# Reading a minibinder's interface with Tsr0427

The binder covers a patch of the cyanobacterial protein Tsr0427 formed by a strand, a neighboring helix and the loops around them. The patch mixes hydrophobic side chains with charged ones, and the strand offers backbone for hydrogen bonding.

The target sequence is MISKCFDDGPANVILDLSKIEFIDSSGLGILVQLAKKAQERQGQLQIVTNPRVTQTVKLVRLENFLSLQPDLATAIAKISGESPSQ

The starting binder, 94 residues long, is SNFLIIQVGVFYASLGGPSFKIIIYIFQRNLFKLIILIFDYVNKEISKEEFEKEFEELLKEAEEIKEKRGISDEDFEKFKESQKKGFDFGLSQQ

Backbone model:
């Protein structure tokens, strides 16, 4: 599947979690880890969510650290519109 | 900007099988570990050899989970194939 490296690497990540019912503390930790890794490479993590995942993220007070979006198109727009372009 | 799109369980859920939500959850942690591994590899944080080693360990874990949870070979192969479709590379054309 991944047979070649990008020149600079795809630091931006869209992670679509819209079809999962649950995420536990280990999964939340991995989301935080991925967001930090993207930030270290000047990228973003955009997460497509659903009401249940959003509730869990809010319960652990990560909603201001993780960028949650309602659908894939919105997440793509965020990366395209919020990239440091100058 | 280049970006990586990862859709967890989306293509397997579209197949509509009666336990798809449980199967997605059972493998969720294994998939999240794979996501980190792929990110590190495509961003040159790890070597190809290290990626292949870690990937094989994740596959062994997935096989152990499959056997422990009694997931059929057919459902496991469907899940693996569906998740390959869930990894995609989107490129900003701007």
């Amino acid at each position: 599947m991944i047979s070649k490296c990008f020149d600079d690497g795809p630091a931006n990540v869209i992670l679509d979690l819209s079809k999962i019912e649950f995420i536990d503390s280990s999964g939340l930790g991995i989301l935080v880890q991925l967001a930090k890794k993207a930030q270290e490479r000047q990228g973003q993590l955009q997460i497509v969510t659903n009401p249940r995942v959003t509730q869990t993220v809010k319960l652990v007070r990560l909603e201001n650290f993780l960028s949650l979006q309602p659908d894939l198109a919105t997440a793509i727009a965020k990366i395209s519109g919020e990239s440091p372009s100058q | 900007s280049n970006f990586l799109i990862i859709q967890v369980g989306v293509f397997y859920a579209s197949l509509g099988g009666p336990s798809f939500k449980i199967i997605i959850y059972i493998f969720q942690r294994n998939l999240f570990k794979l996501i980190i591994l792929i990110f590190d590899y495509v961003n040159k944080e790890i070597s190809k050899e290290e990626f292949e080693k870690e990937f094989e360990e994740l596959l062994k874990e997935a096989e152990e989970i499959k056997e422990k949870r009694g997931i059929s070979d057919e459902d496991f192969e469907k899940f693996k194939e569906s998740q390959k479709k869930g990894f995609d590379f989107g490129l900003s054309q701007q």

All structures here are predicted, and every outcome is computed from them, not measured. Each mutant is made from the incumbent, the best design so far, and compared with it. Headings name changes in the binder.

## F to W at position 39, L to T at position 91

How does this mutant bind compared with the incumbent? It is predicted to bind far more weakly.

F39, in the binder's second helix, sits among target A11, V13, L34, K37 and R41. Tryptophan reaches A38 and L45 but leaves A11 and R41, so the larger ring may fit poorly. The smaller, polar T91 also loses leucine's contact with target F6, and either change could be responsible.

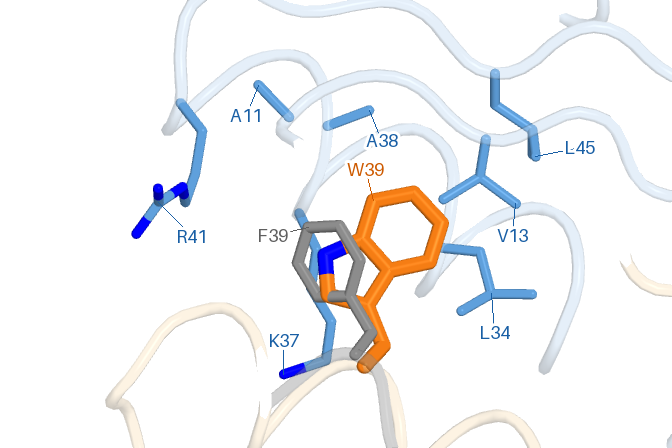
F to W at position 39 near target V13, L34 and K37, with the old side chain gray, the new one orange and target residues blue. Each close-up shows one of several predicted models, with close polar atoms joined by dashes; the text goes by what most predictions agree on, which may be fewer bonds.

## Q to W at position 28, F to Y at position 89

Do these changes leave the target bound more firmly? No, much less firmly in the prediction.

Binder Q28 hydrogen-bonds to the backbone of target F22. Tryptophan trades that bond for contact with target I23, G27 and I30. In the fourth helix, F89 rests on target I2 and F6, whereas tyrosine only grazes I2. The binder shifts, and its K21 loses a salt bridge to target E21.

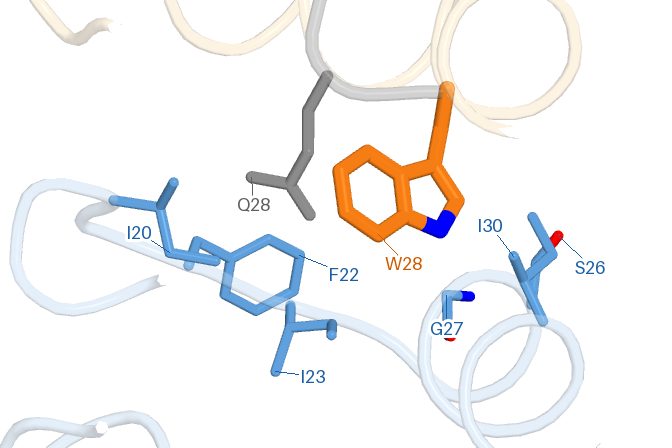
Q to W at position 28 beside target F22, I23, G27 and I30.

## Q to M at position 7, K to E at position 21, F to A at position 32

Would this mutant bind less well than the incumbent? Yes, it is expected to bind far less well.

No reliable arrangement of the complex emerges, so only the old contacts offer clues. Methionine cannot replace Q7's hydrogen bond to target D16, glutamate would face the like charge of target E21, and alanine removes a ring lying against target L17, I23, G27 and I30.

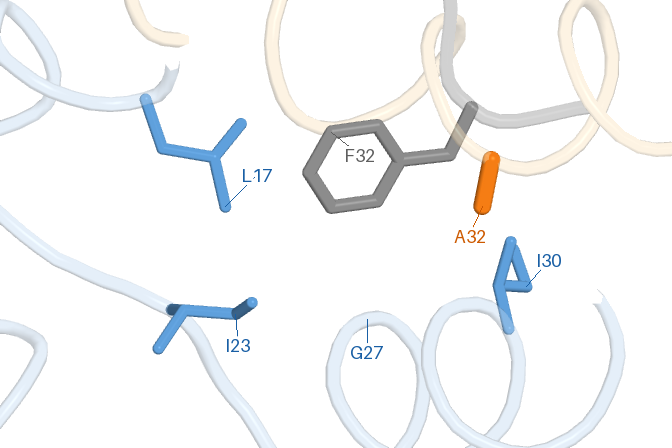
F to A at position 32, laid onto the incumbent's pose, with target L17, I23, G27 and I30.

## F to L at position 39, F to E at position 87

Does this pair improve binding, or is it a liability? It is a large predicted liability.

The binder's placement is again uncertain. Leucine may underfill the site between target V13 and L34. Binder F87 has no lasting target contact, but a charge there could disturb the binder's own fold.

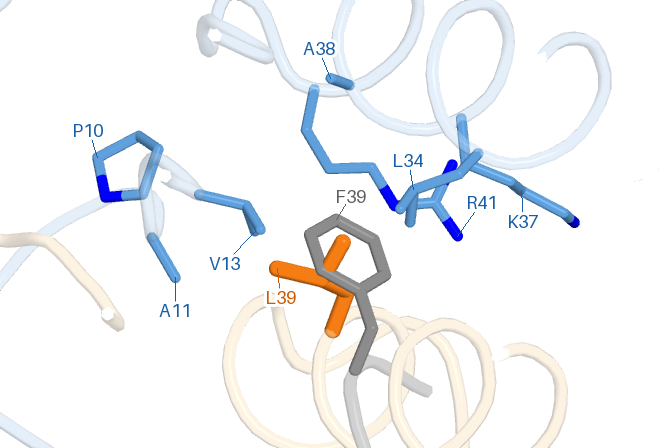
F to L at position 39 among target A11, V13, L34 and K37.

## V to I at position 8, D to E at position 40

True or false: would this mutant outperform the incumbent? False, the two are predicted to roughly tie.

Just beyond the binder's strand, isoleucine keeps V8's backbone bond to target D16 and its contacts with L17 and I20, and adds L15. Glutamate preserves D40's salt bridge to target K37. Both changes conserve the chemistry, which probably explains the tie.

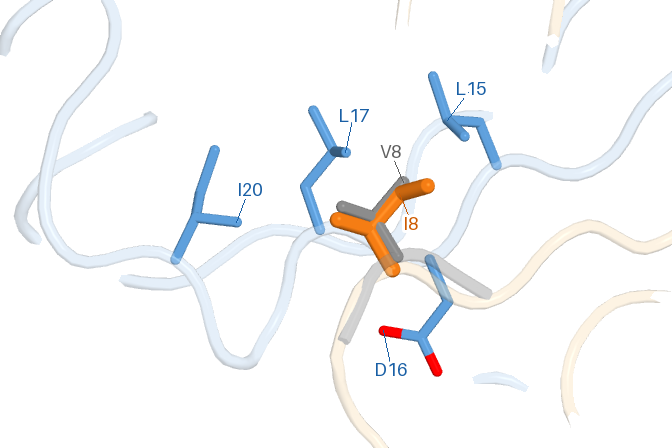
V to I at position 8 beside target L15, D16, L17 and I20.

## Q to N at position 7, I to V at position 36

Does binding go up, go down or stay flat? Predicted binding goes sharply down.

Both side chains lose a carbon. Asparagine still touches target D16 but without the hydrogen bond. Binder I36 spans I30, Q33, L34 and K37 on the target helix, while valine reaches only I30. Either loss of reach could contribute.

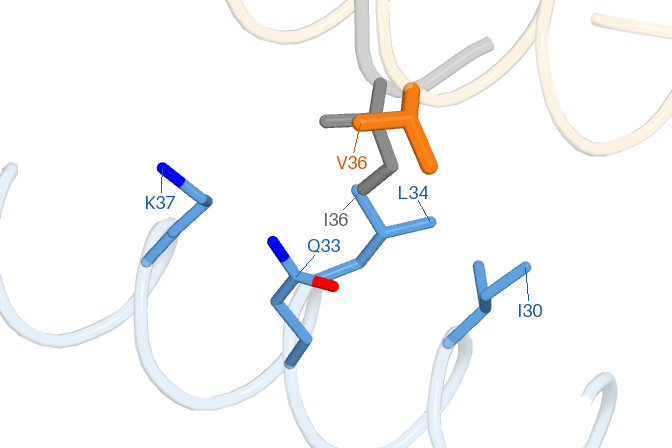
I to V at position 36 facing target I30, Q33, L34 and K37.

## A to L at position 13, F to Y at position 32

How does this mutant's binding compare with the incumbent's? It is modelled as far weaker.

There is no dependable structure to inspect. A13, in the binder's first helix, lies against target K19, where leucine may be crowded. Tyrosine would bring a hydroxyl toward hydrophobic target L17 and I23, which may be costly to bury.

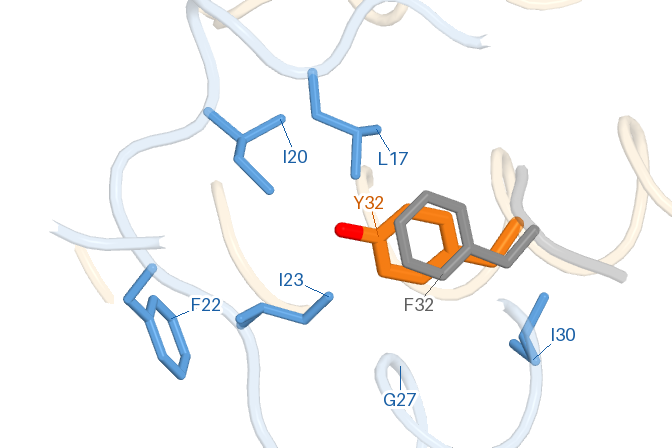
F to Y at position 32 near target L17, I23, G27 and I30.

## F to M at position 32, E to F at position 45

Is the target held more firmly with this pair? No, the computed hold is much looser.

Of F32's target neighbors, the flexible methionine keeps only I30. In the loop after the binder's second helix, phenylalanine touches target R41 but cannot form E45's salt bridge. Nearby, binder V42 and N43 lose target P10 and G9, so the harm need not come from position 32.

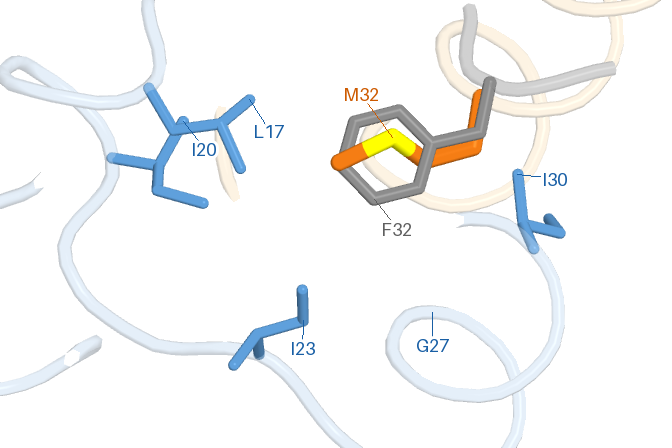
F to M at position 32 with target L17, I23, G27 and I30.

## F to Q at position 3, K to P at position 21, Q to Y at position 28

Would these changes make the binder bind less well? Yes, the predicted loss is large.

Binder F3 lies against target N12, I14, I76 and I79, a mostly hydrophobic surface that glutamine only brushes. Proline gives up the salt bridge to target E21. Tyrosine touches target F22 and I23 and bonds to D24's backbone, but the mutant's new contacts apparently fail to offset its losses.

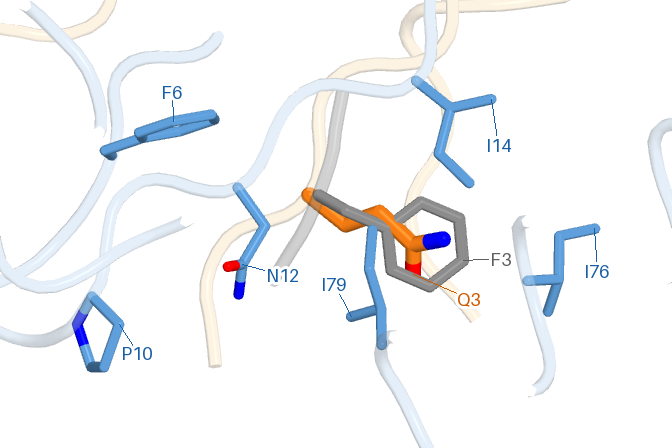
F to Q at position 3 near target N12, I14, I76 and I79.

## L to Y at position 4, I to L at position 5, I to M at position 38

Are these changes an improvement or a liability? Neither, they are about neutral in the prediction.

Tyrosine leaves target P10 for I2, C5 and A11, while the strand's backbone bonds to target N12 and I14 persist. Leucine keeps target I14 and adds L72. Methionine loses target I2, and binder I36 loses Q33, L34 and K37 on the target helix. Gains and losses may cancel.

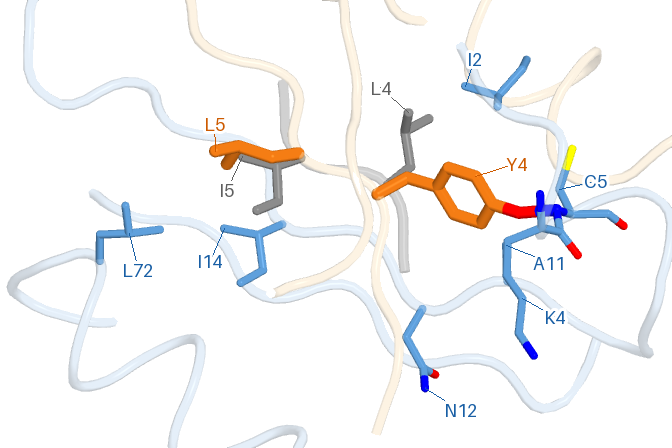
L to Y at position 4 and I to L at position 5, with target I2, C5, N12, I14 and L72.

## N to K at position 2, V to Y at position 8, F to V at position 32

True or false: would this mutant beat the incumbent? False, it is predicted to fall far short.

Without a trustworthy model, the causes are guesses. Lysine adds charge where binder N2 meets target F6 and P10. Tyrosine may be too bulky beside target L17 and I20, and the short, branched valine is poorly suited to a helix.

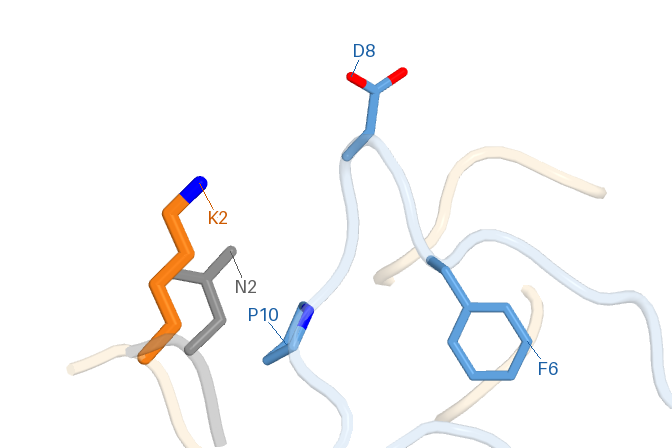
N to K at position 2 near target F6, D8 and P10.

## I to K at position 6, N to Q at position 43, D to V at position 88

Up, down or flat for binding? Steeply down, by the prediction.

The binder finds no convincing position. Its I6 pairs with the backbone of target I14 and D16 and rests on L15, so lysine would put a charge in a hydrophobic spot. Glutamine lengthens a side chain next to target G9 and R41, while binder D88 has no regular target partner.

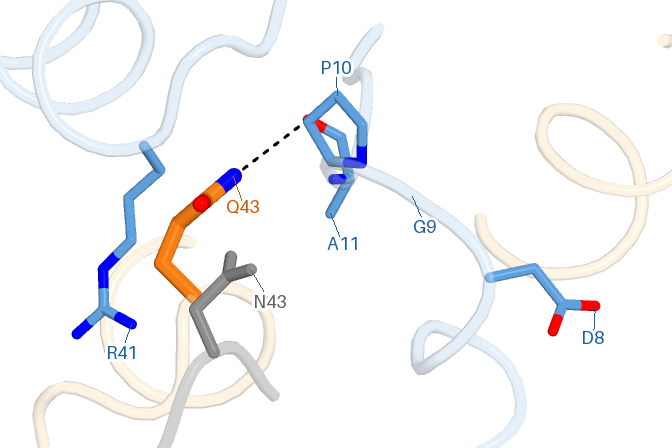
N to Q at position 43 near target G9, P10 and R41.

## I to L at position 5, Y to S at position 25

How does this mutant bind relative to the incumbent? It is predicted to bind more tightly.

Leucine touches target I14 as isoleucine does, and serine still meets target F22 despite losing the ring. Binder F39 adds target A38, but it does so in weaker mutants too, so the contacts do not explain the gain. Both changes carry forward into the new incumbent.

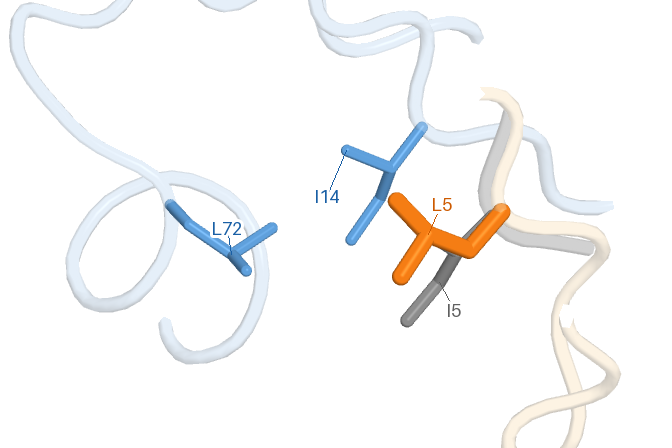
I to L at position 5 beside target I14 and L72.

## L to I at position 5, F to L at position 32, I to P at position 35

Do these changes leave the target more firmly bound? Yes, more firmly in the prediction.

Position 5 reverts and still touches target I14. L32 keeps target G27 and I30 while releasing L17 and I23, so a ring is not essential. Proline settles against target L15, which I35 only skims. Binder L4, V8 and Q28 gain target P10, L15 and I23 respectively, though binder N2 loses a hydrogen bond to target N12.

Proline can bend a helix and may help this one seat, but no change is tested alone. This mutant becomes the incumbent, keeping S25.

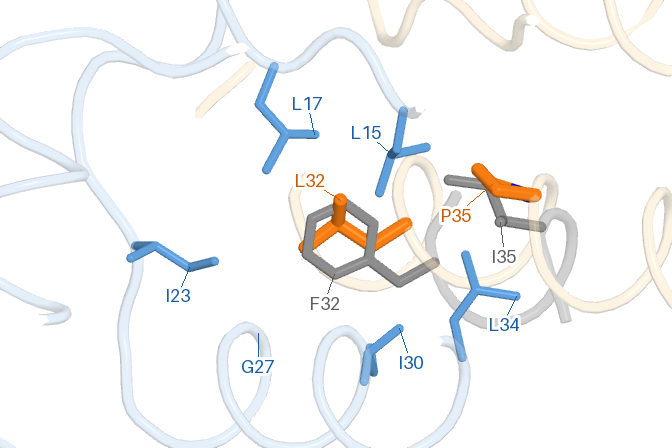
F to L at position 32 and I to P at position 35, with target L15, G27, I30 and L34.

## S to R at position 1, R to I at position 29

Would this mutant bind less well? No, it is expected to bind about as well.

At the binder's tip, arginine makes fuller contact with target S80. Isoleucine loses R29's hydrogen bond to target S26 but still touches S26 and I30, suggesting that the bond is dispensable. The incumbent stays.

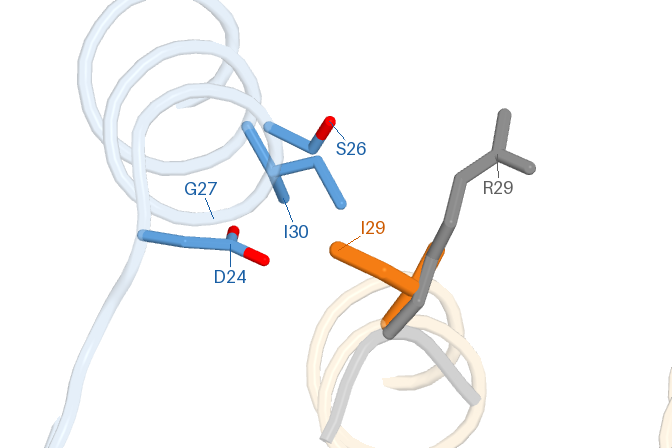
R to I at position 29 near target S26, G27 and I30.

## Q to N at position 7, S to A at position 14, I to V at position 23

Do these changes help binding, or are they a liability? They are a predicted liability.

Binder positions 14 and 23 make no persistent target contact before or after. Asparagine again loses the hydrogen bond to target D16, making it the likeliest cause, although effects within the binder remain possible.

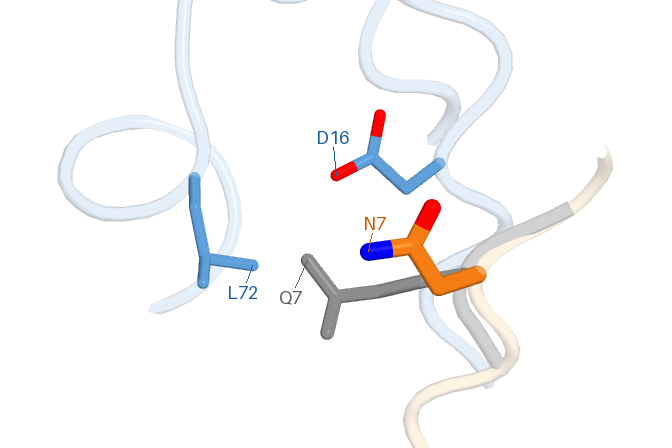
Q to N at position 7 with target D16 and L72.

## F to Y at position 3, Q to N at position 7

True or false: would this mutant outdo the incumbent in binding? False, it is predicted to underperform.

Tyrosine keeps target N12, I14 and I79 and adds I76. Asparagine once more lacks the bond to target D16. Every mutant carrying it fares worse, which suggests that glutamine's extra length matters.

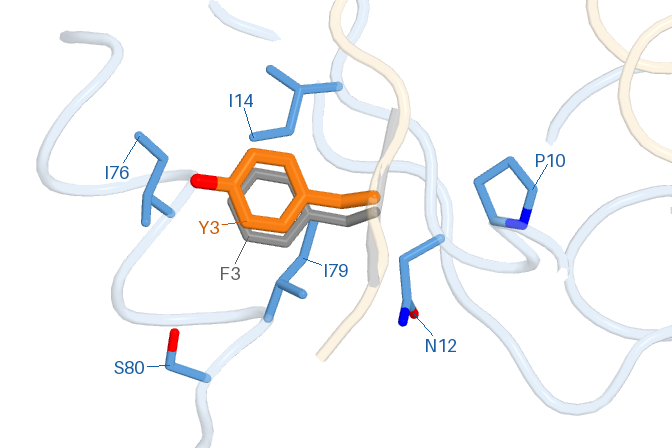
F to Y at position 3 among target N12, I14, I76 and I79.

## What Tsr0427 wants from a binder

The best design differs from the start by Y to S at position 25, F to L at position 32 and I to P at position 35. It has a confidently modelled interface and is predicted to bind better than the start.

Its sequence is SNFLIIQVGVFYASLGGPSFKIIISIFQRNLLKLPILIFDYVNKEISKEEFEKEFEELLKEAEEIKEKRGISDEDFEKFKESQKKGFDFGLSQQ

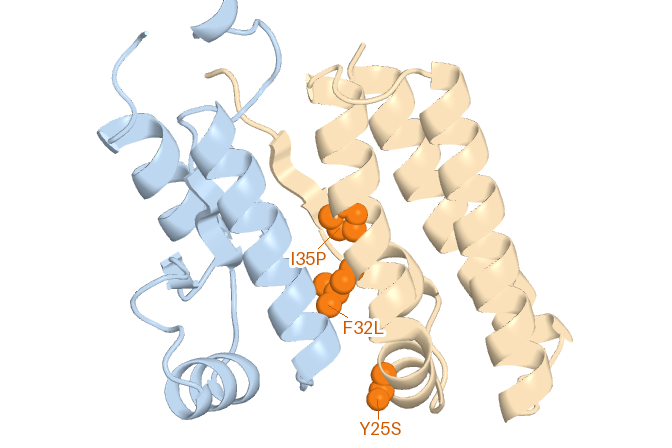
The final complex, with the target pale blue, the binder pale orange and side chains that differ from the start as orange spheres.

The predictions favor a binder strand whose positions 4, 6 and 8 pair with the backbone of target N12, I14 and D16. Around it they favor a ring at 3, hydrophobic side chains at 5 and 6, valine or isoleucine at 8, and glutamine at 7 to reach target D16.

Along the binder's second helix, they favor L32 against target G27 and I30, P35 against L15, I36 along the target helix, and F39 beside L34 and K37, with serine at 25. Polar partners border this core: binder K21 for target E21, Q28 for the target backbone at F22 and D24, an acid at 40 for target K37, and E45 for target R41.

The predictions argue against shortening Q7, resizing F39, putting charge at 6, or giving up the salt bridges at 21 and 45. Alanine, valine, methionine and tyrosine at 32 appear only in much weaker mutants. Because the changes all come in groups, these preferences are inferences, and the best supported is keeping glutamine at position 7.